An arginine ringed by acidic binder side chains was the most distinctive residue of the site on the target, a capsid protein from a Deltaproteobacteria bacterium. All structures and binding outcomes described here were computed, and none was measured experimentally.

Target sequence: MSSKKSGRVGRPRPSRRRTPKRRRFRQYHIIIPTHYNDGTPVEADVLRVTDAEIVGICKGYTRIRGEGEWVTSPVEGNRNFWIDVPDTKATATFFRVYKLILKVRFKQEEIYMTSRPVSYVPTFRFD

Starting sequence of the 72-residue minibinder: EQLEIKFFDDGTFELTVKDEDGSKASKIRFSIDDAGLLIEELDKEIEEDEEDDALKFAKEQLKKLLEKMKEQ

Folding the sequences together gives this model.
Amino acid sequence: MSSKKSGRVGRPRPSRRRTPKRRRFRQYHIIIPTHYNDGTPVEADVLRVTDAEIVGICKGYTRIRGEGEWVTSPVEGNRNFWIDVPDTKATATFFRVYKLILKVRFKQEEIYMTSRPVSYVPTFRFD
Amino acid sequence: EQLEIKFFDDGTFELTVKDEDGSKASKIRFSIDDAGLLIEELDKEIEEDEEDDALKFAKEQLKKLLEKMKEQ
Repeated sequence: MSSKKSGRVGRPRPSRRRTPKRRRFRQYHIIIPTHYNDGTPVEADVLRVTDAEIVGICKGYTRIRGEGEWVTSPVEGNRNFWIDVPDTKATATFFRVYKLILKVRFKQEEIYMTSRPVSYVPTFRFD
Repeated sequence: EQLEIKFFDDGTFELTVKDEDGSKASKIRFSIDDAGLLIEELDKEIEEDEEDDALKFAKEQLKKLLEKMKEQ
């Protein structure tokens, strides 16, 4: 039965999470520089800690996809990460803070971080 | 899923991810390289989006941490 006519006037629905809905995901794309702006290489330990942090984010969620690491050159390569996480406000706030942490760590005025909604191709069964 | 963010006086912060029913939890620890500089970056972000109370809360927690670290 359709519930669209049962929309409650003017109050947040306390049961909005009880209704079965497809879980929504958002993919964050982060590019980690391997050199500072003056061309000196970022310390290996700094890169290792960053890799571990990002991998930890992926392991903190039930689905890990797009853990991509691009090393185009040891001298000027960049590291690319694609991280699929639930699409929530709390997650968005975390990545906003994490972006600022990365800007400080890598001494950048900007850190490439974009996000987009993702939909997984559903698997339907008629069992 | 539920997210919790905590700042620690060893210069890290922790993200806790829980299942929707709270039956499982994962904790991920992150380094903060320079709390003072991070506060400056947070100020810039809050100035551009003053309606995001979560950033203001994160800043206040970080300021308390920074004051505690100065006493070391």

That arginine, target R96, formed salt bridges with binder E45, D49 and D52. Along the same target helix, F94, L100, I101 and V104 met hydrophobic side chains from the binder's strands, loops and first helix. Each mutant was built on the reference, the best design so far, and succeeded it only if predicted to bind better.

## Mutant 1

The predicted binding outcome for L37V/E45R, relative to the starting design, was a large loss. No reliable bound arrangement emerged. In the binder's first helix, L37 had rested against target V104, while E45 had paired with target R96 and touched L100. Valine shortens the hydrophobic reach, and arginine puts a positive charge beside R96, so either replacement could have been responsible.

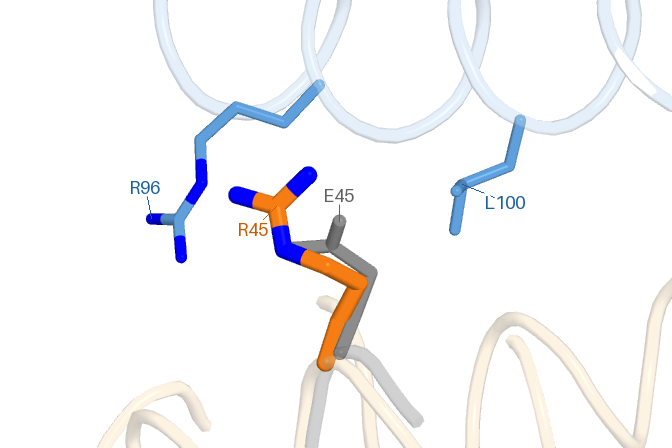
E45R near target R96 and L100, with the old side chain gray, the new one orange and target residues blue. These views use one predicted model apiece and draw its polar contacts as dashes; a bond that most other predictions lack is treated as absent in the text.

## Mutant 2

With L38F/L42Y, predicted affinity decreased sharply, and the binder could not be placed with certainty. Both leucines, in the first helix, had contacted target L100, with L38 also reaching I101. Two rigid aromatic rings may have been too bulky for this closely fitted aliphatic surface.

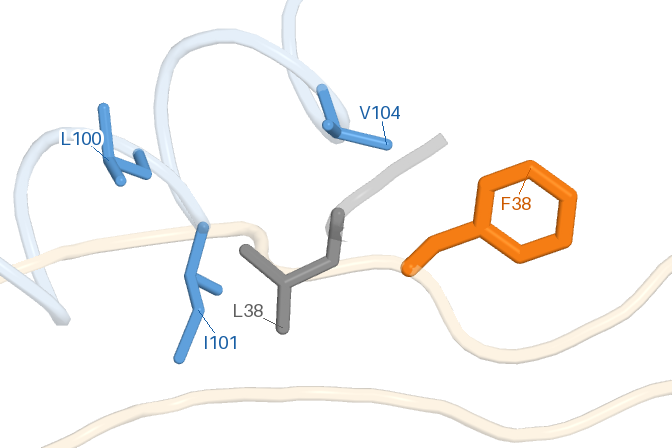
L38F laid onto the earlier pose, beside target L100, I101 and V104.

## Mutant 3

For L3T/L15F/A25K/A54G, computed affinity was far higher, and this mutant became the reference. On the binder's second strand, F15 kept the leucine's contact with target F94 and added A90. On the first strand, T3 met target T93, whereas L3 had met A90. K25, on the third strand, grazed target I64, and G54, in the second helix, retained little of the alanine's contact with T93. Binder D49 also settled against target R96. Broader hydrophobic coverage by F15 was a plausible cause, although no replacement was tested alone.

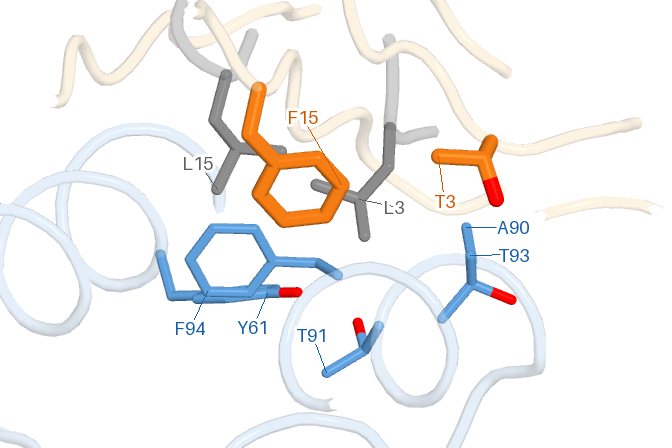
L15F and L3T with target A90, T93 and F94.

## Mutant 4

The R29T/D34Q mutant was predicted to engage the target more strongly and became the new reference. Binder R29, on the third strand, had only brushed target E53, whereas T29 made backbone hydrogen bonds with E53 and R105. In the following loop, Q34 lay more fully against target V104 than the aspartate had. The pose shifted: binder F13 gained target V97, F15 gained T93, and V17 moved from Y61 and I64 to A90. Threonine suits a strand, and removing a positive charge near target R105 may have eased the approach, but the two replacements were not separated.

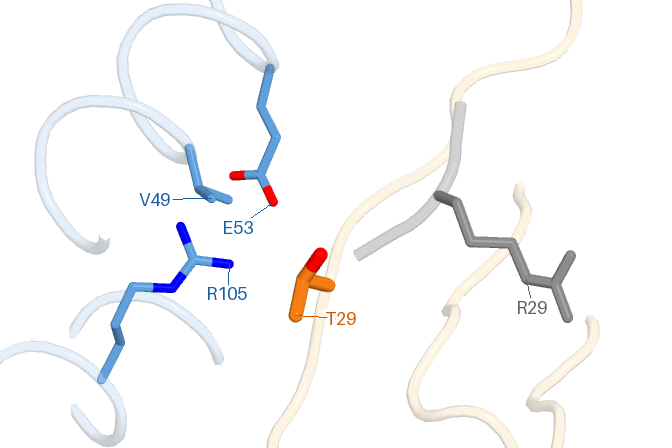
R29T near target E53 and R105, with the old binder laid onto the new pose.

## Mutant 5

L38P/E45A/D49E/A58E produced a large predicted loss, with no dependable model of the complex. Proline probably disrupted the first helix where L38 had met target L100 and I101, and A45 could not form a salt bridge with target R96. D49E lengthened another partner of R96, while A58E placed a charge near hydrophobic target V97.

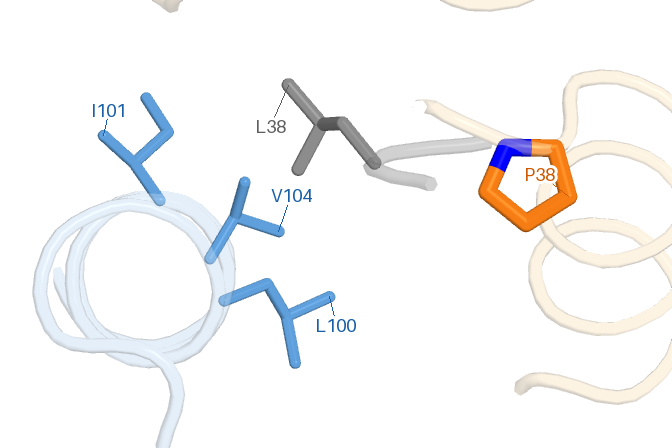
L38P laid onto the earlier pose, beside target L100, I101 and V104.

## Mutant 6

Modelled affinity fell steeply with E1L/D21Y/F30I/D52L. All four positions lay in binder loops. L1 remained against target T88, Y21 against R23 and L52 against R96, but the hydrogen bonds to target T88 and T93 and these positions' salt bridges disappeared. I30 lost the phenylalanine's contact with target I101, and binder F13 and F15 lost some of their packing. Nonpolar contact apparently did not compensate for the polar pairings.

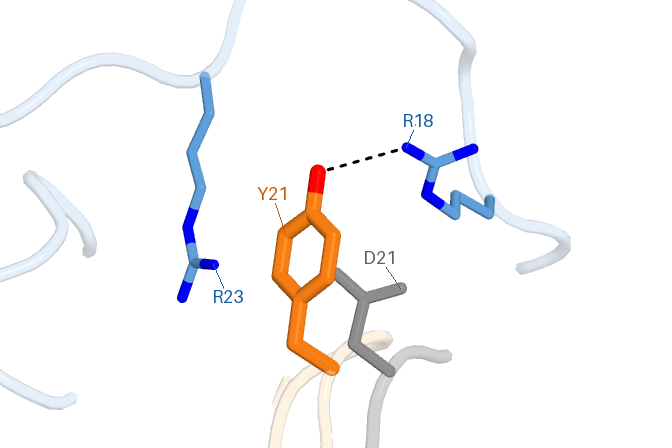
D21Y with target R18 and R23.

## Mutant 7

Predicted affinity for F13L/K24Q/S26D/L42E was far lower, and the binder's position was unresolved. F13, on the second strand, had spanned target F94, V97 and I101, a patch that leucine would probably cover less fully. On the third strand, K24 had lain against target G60 and Y61, and S26 against F94. The new acids at binder positions 26 and 42 would face target F94 and L100, where burying a charge is costly.

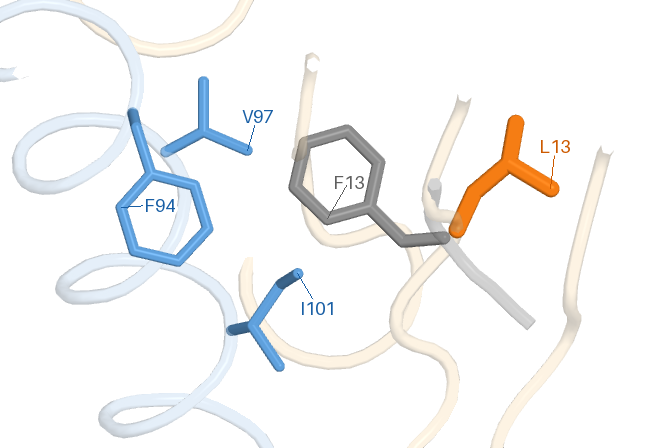
F13L laid onto the earlier pose, beside target F94, V97 and I101.

## Mutant 8

The S26Q/L38A/E41L/L42F mutant was expected to bind much less strongly and yielded no trustworthy pose. Three replacements altered the helix face covering target L100: A38 removed bulk, F42 added it, and L41 gave up the charge that had paired with target K103. Q26 also put a longer polar side chain beside target F94. The combination probably spoiled the fit.

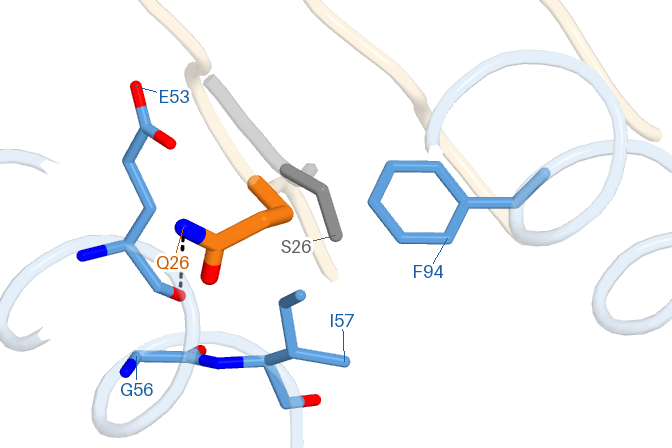
S26Q near target E53, G56, I57 and F94.

## Mutant 9

The computed outcome for E45R/D49A was a large loss, and the binding mode was undefined. Both acids, one in the first helix and one in the next loop, had formed salt bridges with target R96. Reversing one charge and deleting the other likely turned attraction into repulsion. With both replacements directed at R96, this result pointed to the value of negative charge there.

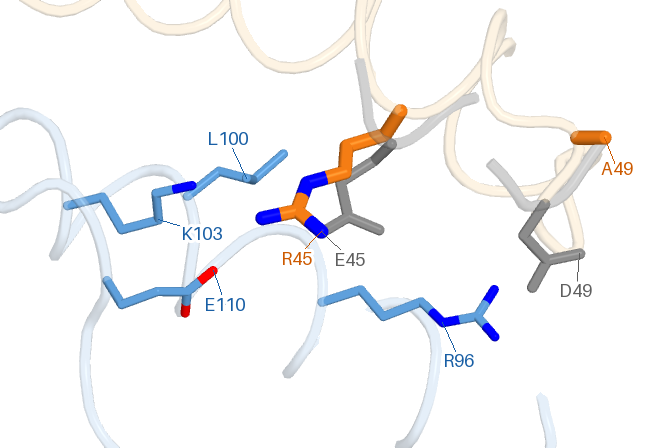
E45R and D49A near target R96, L100 and K103.

## Mutant 10

With E1D/F15L/D19H/G54A, predicted affinity decreased greatly. Binder L15 retained target F94 but lost A90 and T93, while A54 regained fuller contact with T93. The shorter D1 touched target T88 without a hydrogen bond, and H19, on the second strand, exchanged a salt bridge with target R23 for contact with Y61. Binder F13 also lost target F94, and T29 its bond to E53. The result was consistent with a benefit from phenylalanine at position 15, without isolating it.

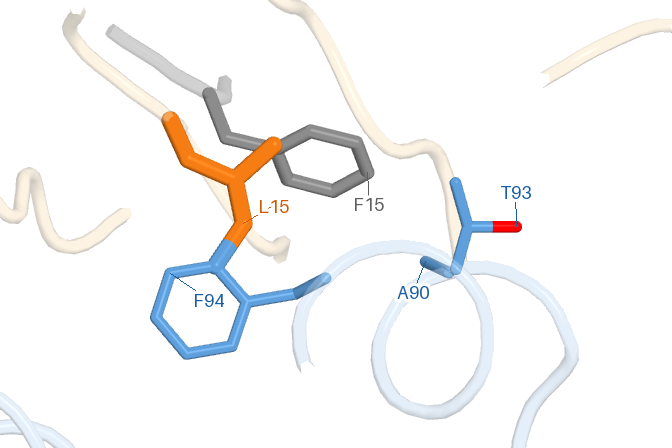
F15L with target A90, T93 and F94.

## Mutant 11

Modelled affinity for I28R/L37I/L42V/E45L was far lower, with no credible placement on the target. I28, on the third strand, had nestled among target E53, F94, Y98 and I101, a largely hydrophobic pocket probably ill suited to arginine. In the first helix, I37 and V42 introduced beta-branched side chains, which favor helices less than leucine does, and L45 could not pair with target R96.

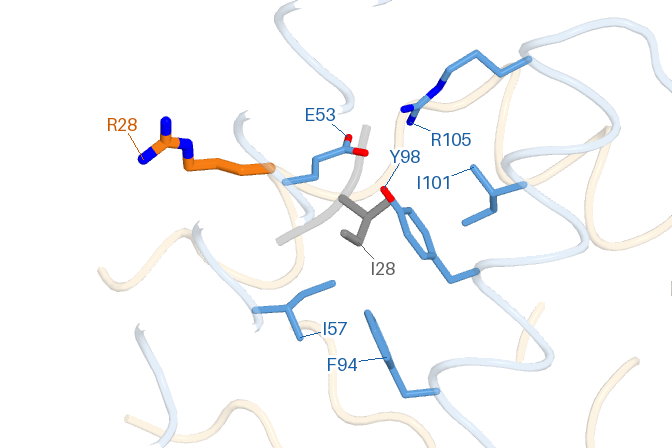
I28R laid onto the earlier pose, among target E53, F94, Y98, I101 and R105.

## Mutant 12

The D19S/K24M/L37K/L38I mutant was predicted to engage the target much more weakly. S19 lost the salt bridge with target R23, and I38 contacted V104 instead of L100 and I101. Binder D49 and D52 also loosened against target R96 and T93, respectively. K37 still touched target V104, and M24 added I64 to its contacts with G60 and Y61, evidently too little to offset the other changes.

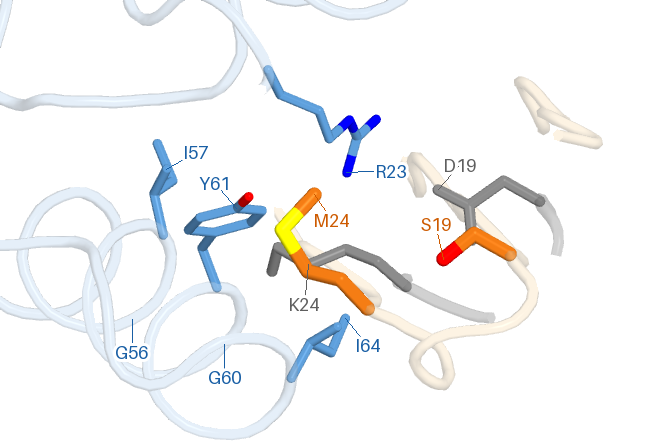
K24M and D19S with target R23, G60, Y61 and I64.

## Mutant 13

F13Q/V17D gave a large loss in predicted binding. Both replacements made the second strand more polar. Q13 only skimmed target F94, V97 and I101, which the phenylalanine had covered, and D17 lost the valine's contact with target A90. Binder F15 also lost target T93. This strand appeared to need nonpolar side chains facing the target helix.

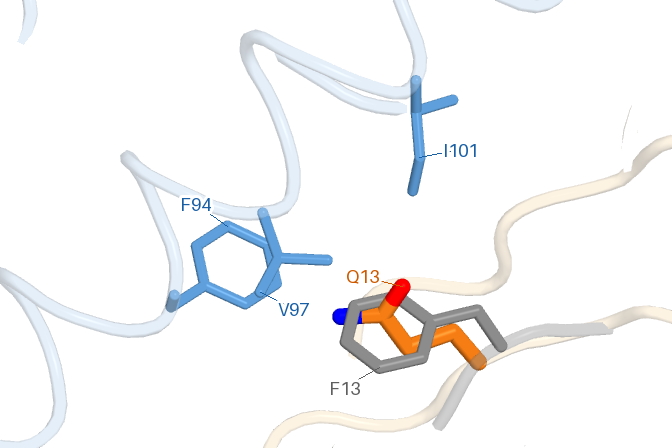
F13Q with target F94, V97 and I101.

## Mutant 14

Computed affinity dropped markedly with F15P/I28M, and the pose shifted. P15 met target I57 instead of A90, T93 and F94, while M28 kept target E53 and Y98 but lost F94 and I101. Binder T3 and V17 left target A90, and D21 lost its salt bridge with R23. Proline lacks both the aromatic ring and a backbone hydrogen-bond donor, so it may have distorted the sheet as well as reducing coverage.

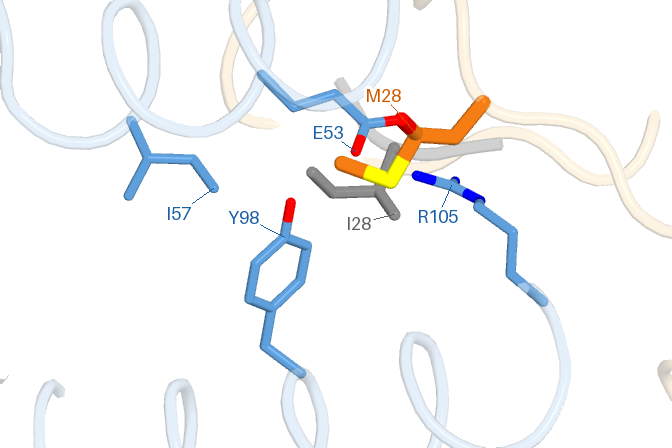
I28M near target E53, I57, Y98 and R105, with the old binder laid onto the new pose.

## Mutant 15

For S26Q/L38F/E45D/A58N, predicted affinity was far lower. F38 kept target L100 and I101 and added V97, and D45 preserved the salt bridge with R96, so those contacts did not explain the loss. However, the pose shifted, Q26 left target F94, N58 lost a marginal contact with V97, and binder F13 lost both F94 and V97. The larger side chains at positions 26 and 38 may have displaced the sheet.

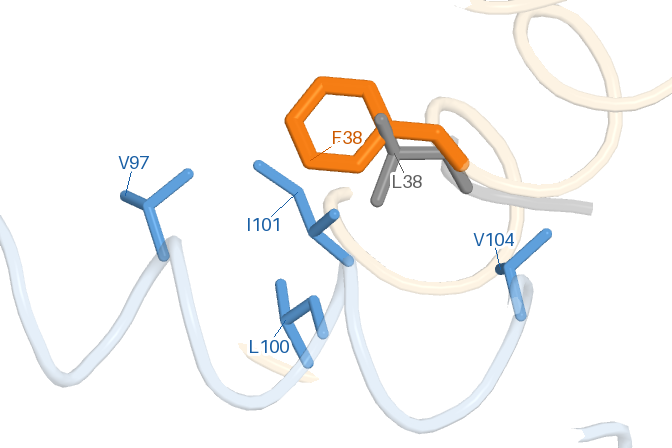
L38F with target V97, L100, I101 and V104.

## Mutant 16

The F13M/F15I/Q34I/L55Y mutant was expected to bind far less strongly, and its pose shifted. M13 exchanged target I101 for Y98, and I15 contacted T91 and F94 but lost A90 and T93. I34 added target I101, while Y55, in the second helix, moved from R96 to T93. Binder T3 and V17 lost target A90, and D21 its pairing with R23. Hydrophobic character alone seemed insufficient to preserve the fit of the two phenylalanines.

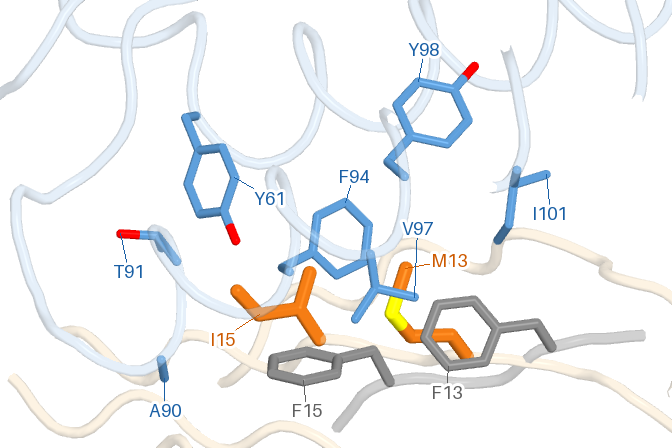
F13M and F15I with target A90, T91, F94, V97, Y98 and I101.

## Final design and site preferences

The best design was mutant 4, which carried L3T/L15F/A25K/R29T/D34Q/A54G. Its predicted binding was far better than that of the starting design, and its interface was modelled with confidence.

Final sequence: EQTEIKFFDDGTFEFTVKDEDGSKKSKITFSIDQAGLLIEELDKEIEEDEEDDGLKFAKEQLKKLLEKMKEQ

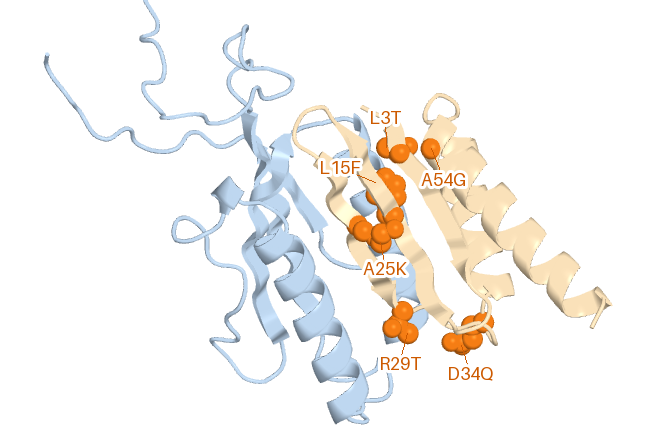
The final complex, with the target pale blue, the binder pale orange and side chains that differ from the start as orange spheres.

Because every mutant combined replacements, preferences at single positions remained inferences. The predictions favored a hydrophobic center, with binder F13 and F15 covering the target helix from A90 to I101, V17 beside A90, and I28 against F94 and Y98. Leucines at binder positions 37, 38 and 42 suited target L100, I101 and V104, and a small serine at position 26 fitted beside F94.

Around this center, the predictions favored acids facing the target's basic residues: binder E45, D49 and D52 at R96, E41 at K103, and D19 and D21 at R23. Binder T29, with backbone bonds to target E53 and R105, and Q34, against V104, completed the edge. The predictions argued against removing or reversing those negative charges, placing charge or proline in the hydrophobic center, giving up either central phenylalanine, or reshaping the leucines that covered target L100.